Student: The target is a copper-binding protein from Limnobacter: MKLTTLTKPLLVASFLGLSAIAHAADPNAEVVQGEVKNVLADQGKVTLKHGLIKSMKMPPMTMNYKVKDPAMLKGLQKGDHVEFQLDSDMVIEDIHKK

The starting nanobody, numbered sequentially, is: QVQLQESGGGLVQPGGSLRLSCAASGSISGINNMGWYRQPPGKQREWVATILSDGTIYYADSVKGRFAISRDNAKNTVYLQMNDLKPEDTAVYYCNADDDFGQSWGQGTQVTVSS

Structure prediction before any mutation:
């Protein structure tokens, strides 16, 4: 008679749902128009007279913004026309001179 | 930097009223604008009202005629009087201030309009 030792495989039931698809960024994020009123590039801060922000139904105003990366403000100066994108806390994620 | 503290949120029936307050403290010199934003359940934050340093006031179309923003400069406090509240006004309401350091946000206060 053969002696067969069967080790049962440990059945790990993973019932935790995994998000099948996650996108790190929205490629269609709103682009806002603005005019630079002041720049504190070493502090990552810019004052913009922005155009309409459609996603927030926000009319044109002059506001102070932080940028995610102070290097984004390199070469910007008062009077420049820019396009920029905001995160959900209204921090600038991208900004460039037109 | 500026610190903002909201108060006055709560549960109210349709047609009711609430008054929100936002007290600014800390480095309050150079505050340019103060305003209110709201985040409805499952939606992006949207703008509600802004009061400029010169007293100019802007409202979102959805709240115009029902909400009134005001500022008490001696107390560095902004108010949002919300009248004729509707279920679609249900949101977390955030106070915002912009100054020389960018924008500051409060922690938010829940407003729930339900029967």
């Amino acid at each position: 008679m053969k002696l067969t030792t069967l080790t049962k495989p440990l059945l790990v039931a993973s019932f935790l749902g995994l998000s099948a698809i996650a996108h790190a960024a929205d490629p269609n994020a709103e682009v806002v128009q603005g005019e630079v009123k002041n720049v504190l590039a070493d502090q990552g801060k810019v004052t913009l007279k922005h155009g309409l922000i459609k996603s927030m139904k926000m009319p044109p105003m002059t506001m102070n913004y932080k940028v995610k990366d102070p290097a984004m403000l390199k070469g910007l100066q008062k009077g420049d026309h820019v396009e920029f994108q905001l995160d959900s806390d209204m921090v600038i994620e991208d900004i460039h001179k037109k | 930097q500026v610190q903002l503290q909201e108060s006055g949120g709560g549960l109210v029936q349709p047609g009711g009223s609430l008054r929100l307050s936002c007290a600014a403290s800390g480095s309050i010199s150079g505050i340019n604008n103060m305003g209110w934003y709201r985040q409805p359940p499952g939606k992006q934050r949207e703008w509600v009202a802004t009061i400029l340093s010169d007293g100019t006031i802007y409202y979102a179309d959805s709240v115009k005629g029902r909400f009134a923003i005001s500022r008490d400069n001696a107390k560095n406090t902004v108010y949002l009087q919300m009248n004729d509240l509707k279920p679609e006004d249900t949101a977390v309401y955030y106070c915002n201030a912009d100054d020389d350091f960018g924008q500051s946000w409060g922690q938010g206060t829940q407003v729930t309009v339900s029967s």

All structures and outcomes here are computed, and none has been checked by experiment.

What happens with T50W and D98M in the binder?

Tutor: T50, in CDR2, rests against target M61. D98, in CDR3, lies against target M63 and hydrogen-bonds to the backbone of target N64. The design ranks far lower than the start, with no reliable placement on the target. Tryptophan may be too bulky, and methionine cannot make that side-chain hydrogen bond, but either could be responsible.

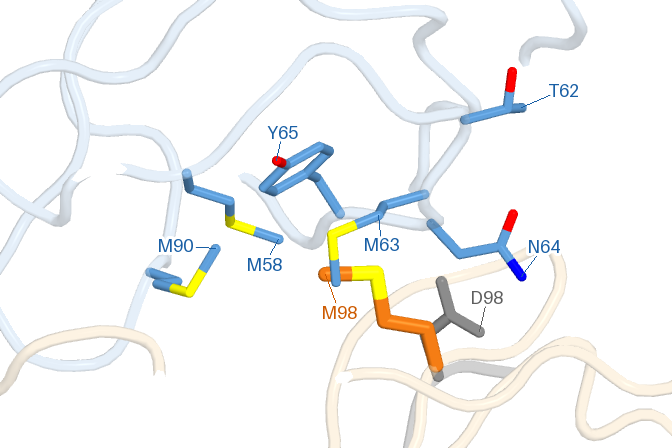
D98M overlaid on the earlier pose near target M63 and N64, with the old side chain gray, the new one orange and target residues blue. Each close-up shows one of several predicted models, with close polar atoms joined by dashes; the text goes by what most predictions agree on, which may be fewer bonds.

Student: And N33S with T50S?

Tutor: N33, in CDR1, hydrogen-bonds to the backbone of target T62, while T50 meets target M61. This is a poorer predicted binder, and its pose is uncertain. Serine is smaller than both residues and might leave either contact out of reach.

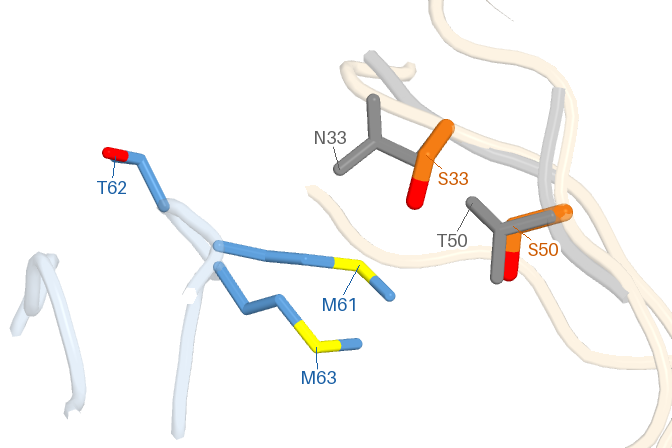
N33S and T50S overlaid on the earlier pose beside target M61, T62 and M63.

Student: What does S53D do?

Tutor: S53, in CDR2, has no consistent contact with the target. The ranking is about level, so the start remains the incumbent. Aspartate finds no steady partner either, probably because this position lies outside the interface.

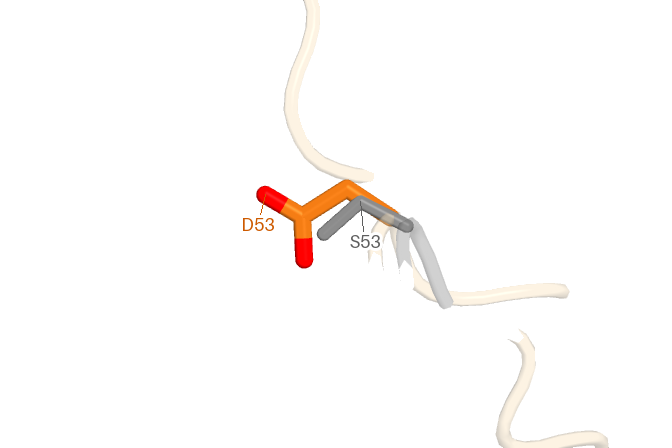
S53D, with no target residue close enough to draw.

Student: How about T50M with G102W?

Tutor: T50 sits against target M61, and G102, in CDR3, grazes target N64, Y65 and K66. The pair is inferior by the score and cannot be placed with confidence. Both mutations add bulk, so crowding at either site is plausible.

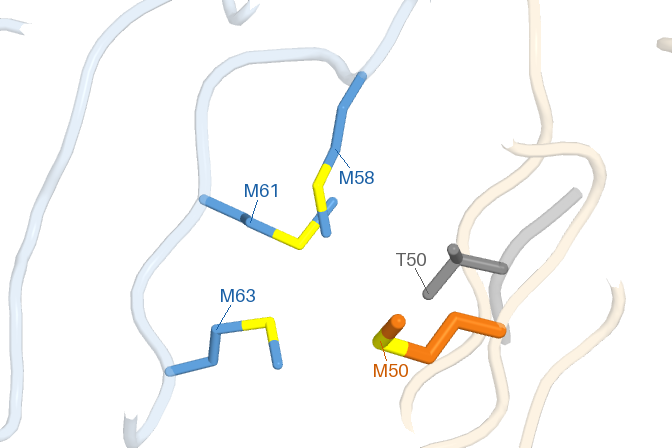
T50M near target M58, M61 and M63.

Student: What about N33L and Q103N?

Tutor: N33 bonds to the target's T62 backbone. Q103, in CDR3, lies against target M63 and M90 and hydrogen-bonds to the target's N64 backbone. This design ranks lower, with an unresolved binding mode. Leucine lacks a polar side chain, and asparagine may be too short to replace glutamine.

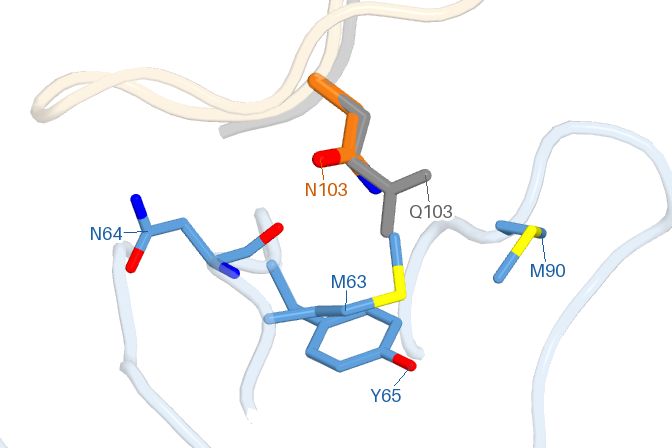
Q103N overlaid on the earlier pose near target M63, N64, Y65 and M90.

Student: And N32Q with D98V?

Tutor: N32, in CDR1, has no regular partner, whereas D98 engages target M63 and the N64 backbone. The result is a much poorer predicted binder with no dependable pose. I suspect the loss of D98's polar group, although N32Q could contribute.

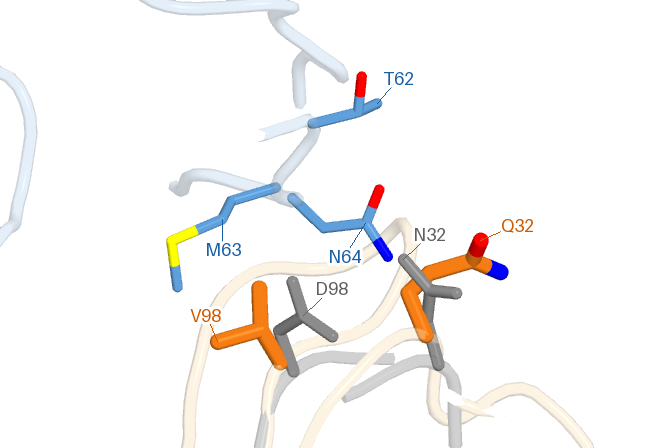
N32Q and D98V overlaid on the earlier pose near target T62, M63 and N64.

Student: What comes of D99N alone?

Tutor: D99, in CDR3, hydrogen-bonds through its backbone to target N64. The design ranks higher and becomes the incumbent. N99 keeps that bond, and binder D100 gains a backbone hydrogen bond to target K45. Removing one of three consecutive negative charges may help the loop settle.

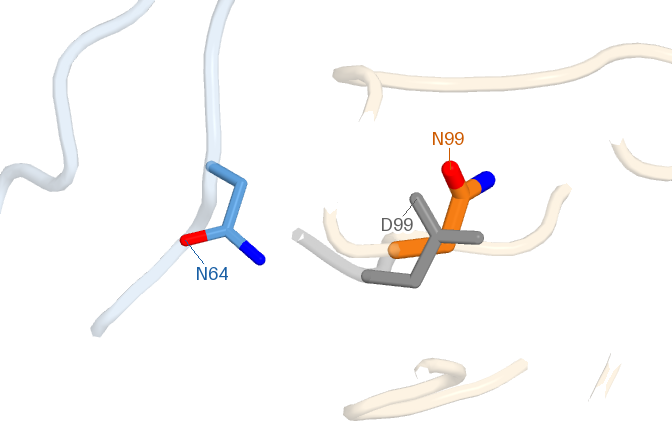
D99N beside target N64.

Student: With N99 in place, how do Y58F and D98V fare?

Tutor: Y58, in CDR2, leans on target M61. D98 now lies against target M63 and N64, bonding to N64 at both its backbone and its side chain. The design falls far below the incumbent, and no pose is trustworthy. Both designs containing valine at 98 drop sharply, which suggests that these bonds matter, though neither isolates the mutation.

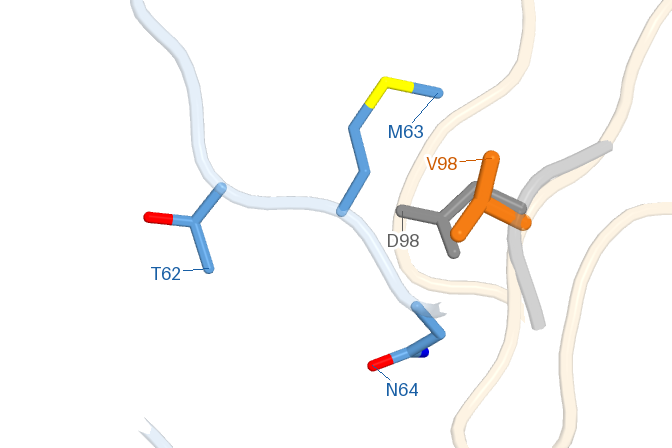
D98V overlaid on the earlier pose near target T62, M63 and N64.

Student: What about D98N with N99T?

Tutor: D98 has those same contacts with target M63 and N64, and N99 bonds through its backbone to target N64. This is a far better predicted binder, and both mutations carry forward. N98 retains the packing and the bond to the N64 backbone, and T99 keeps its own backbone bond. The extra bond from 98 to target N64 disappears, as does the one from binder D100 to target K45, so the contacts don't explain the gain. Perhaps a neutral amide is easier than a charge to bury beside methionine.

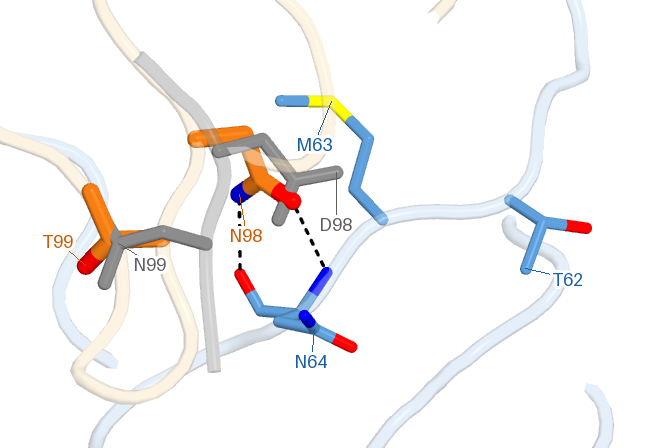
D98N and N99T near target T62, M63 and N64.

Student: And T99N with F101D?

Tutor: T99 makes the backbone bond to target N64, and F101, in CDR3, lies against target K45. The score hardly distinguishes this from the incumbent, which stays. N99 preserves the bond, and D101 forms a salt bridge with target K45. That brings no net advantage, though the two mutations could offset each other.

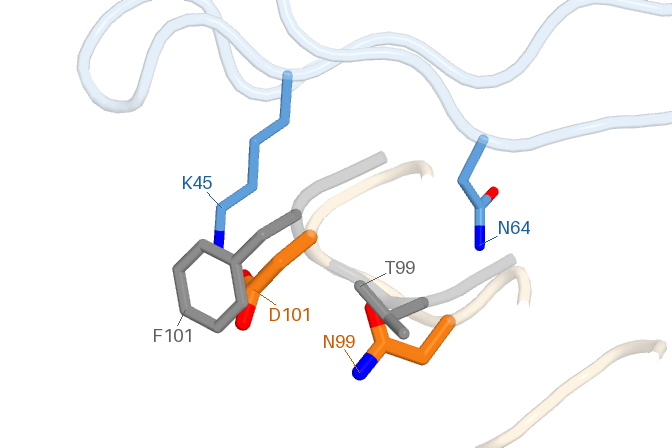
T99N and F101D beside target K45 and N64.

Student: How does T50R with T99S compare?

Tutor: T50 contacts target M61, and T99 bonds to target N64. The design is greatly inferior by the score. R50 and S99 keep those contacts, but binder Y58 loses touch with target M61. A long, charged arginine probably fits badly among the target's methionines, although serine's share is unknown.

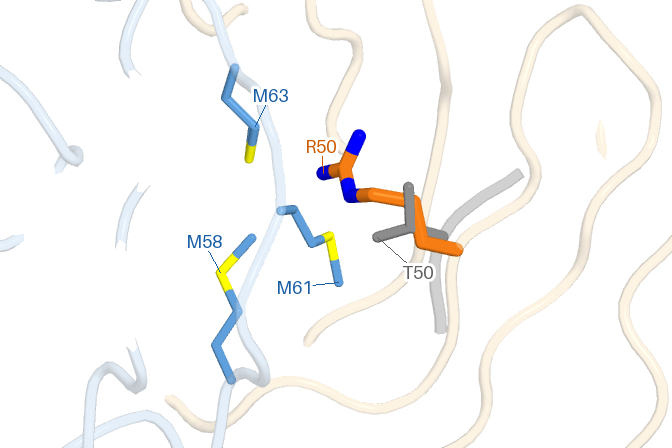
T50R near target M58, M61 and M63.

Student: What happens with N32T and N33D?

Tutor: In the incumbent, N32 only brushes target N64, and N33 only brushes target T62 and M63. The design ranks much lower, with no convincing placement. Such light contacts don't account for that; a new charge near the interface or a reshaped CDR1 might.

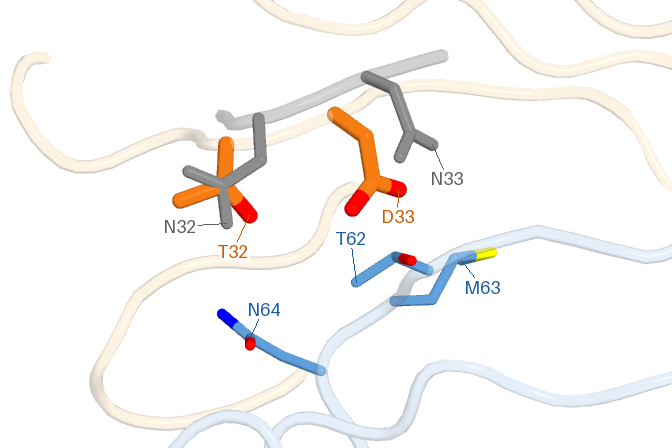
N32T and N33D near target T62, M63 and N64.

Student: And D100E with F101N?

Tutor: D100, in CDR3, skims target K45 and N64, while F101 rests on K45. The pair is superior by the score and becomes the incumbent. E100 still only skims those residues, but N101 hydrogen-bonds to target K45, and binder N32 gains a bond to the target's T62 backbone. An amide oxygen suits lysine's charged tip, though the credit cannot be split between the mutations.

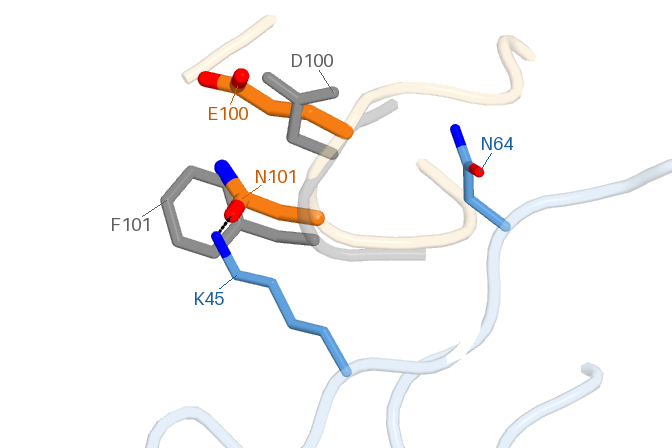
D100E and F101N beside target K45 and N64.

Student: What do N98E and T99N do?

Tutor: N98 lies against target M63 and N64 and bonds to the N64 backbone; T99 also bonds to N64. This makes a far poorer predicted binder. E98 still touches target N64 but loses M63 and the hydrogen bond, and N99's backbone bond switches to target K45. Binder N32 and T50 also lose their contacts with target T62 and M61. Since earlier designs accommodate N99, the longer glutamate is the likelier cause.

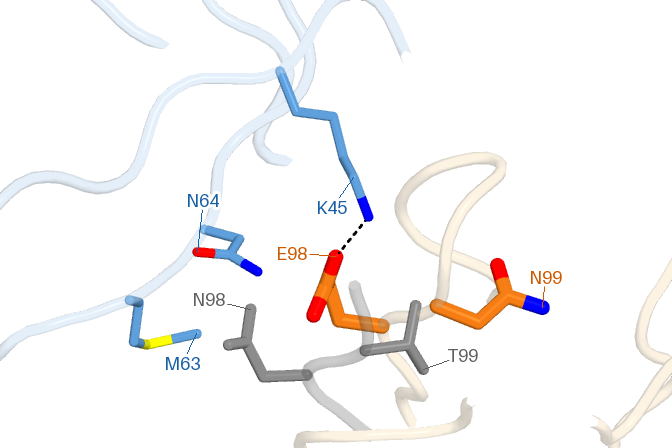
N98E and T99N near target K45, M63 and N64.

Student: How about N98D with N101F?

Tutor: N98 holds target M63 and N64, and N101 bonds to target K45. Restoring the starting residues here ranks lower. D98 keeps the same contacts, but F101 merely grazes target K45 and K66. Binder E100 gains a backbone bond to K45, while framework W47 stops packing against target M56. The restored charge, the missing amide at 101, or both could be responsible.

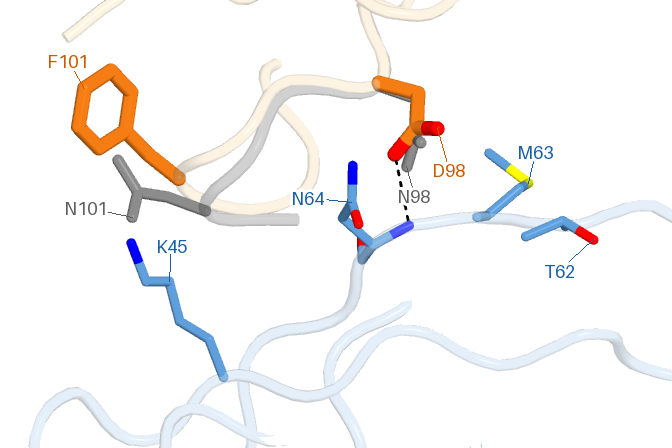
N98D and N101F near target K45, T62, M63 and N64, with the old binder overlaid on the new pose.

Student: And N101Q by itself?

Tutor: N101 supplies the hydrogen bond to target K45. With glutamine, the design is inferior by the score. Q101 makes only glancing contact with target K45 and K66, and binder W47 again loses its packing against target M56. The amide is unchanged, so the extra carbon probably puts it out of position.

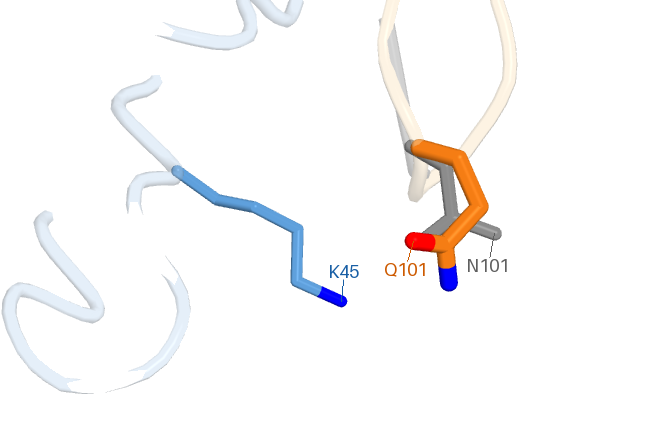
N101Q beside target K45.

Student: What about G102I?

Tutor: G102 lightly touches target N64, Y65 and K66. The design ranks far lower, and its pose becomes uncertain. This lone mutation suggests that the position needs glycine's small size or backbone freedom, consistent with the earlier design containing G102W.

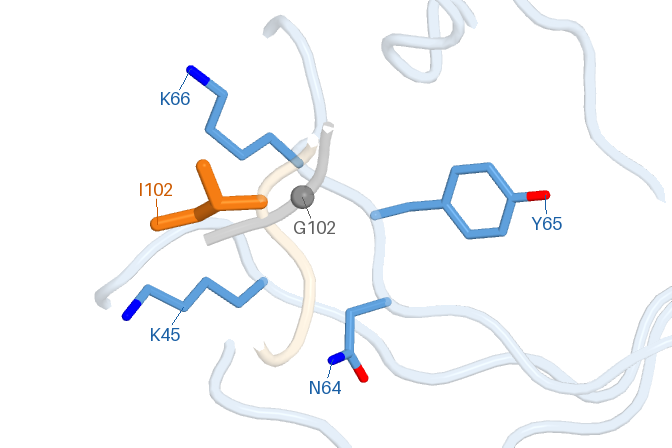
G102I overlaid on the earlier pose near target K45, N64, Y65 and K66.

Student: Which design is best overall?

Tutor: The one carrying D98N, D99T, D100E and F101N, all in CDR3. It ranks far above the start and has a confidently predicted interface: QVQLQESGGGLVQPGGSLRLSCAASGSISGINNMGWYRQPPGKQREWVATILSDGTIYYADSVKGRFAISRDNAKNTVYLQMNDLKPEDTAVYYCNANTENGQSWGQGTQVTVSS

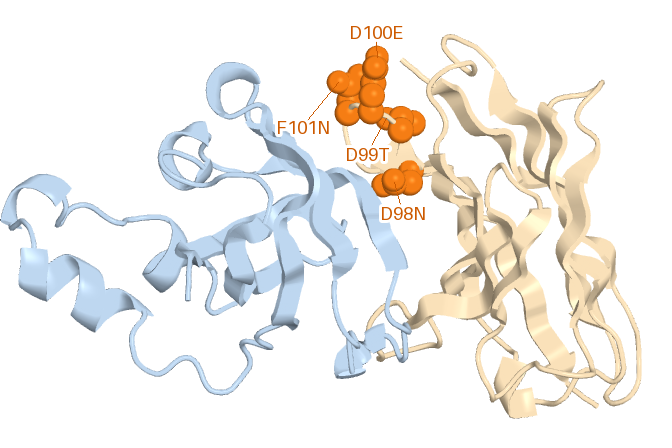
The final complex, with the target pale blue, the binder pale orange and the side chains that differ from the start as orange spheres.

Student: So what does this target want from a binder?

Tutor: The predictions favor covering its methionines and hydrogen-bonding to its exposed backbone. Framework aromatics Y37, W47 and W105, together with T50, cover target M56, M58, M61 and M90. Binder R45 and E46 form salt bridges with target D89 and K57. Of these positions, only 50 is varied, and every replacement for threonine ranks lower, always alongside another mutation.

Target N64 gathers hydrogen bonds from binder N98, Q103 and the backbone of T99, while binder N32 bonds to the target's T62 backbone. The predictions favor a short polar side chain at 98, probably neutral asparagine, threonine or asparagine at 99, asparagine at 101 facing target K45, and glycine at 102. They argue against hydrophobic or longer residues at 98, glutamine at 101, bulk at 50 or 102 and, more tentatively, replacing N33 or shortening Q103.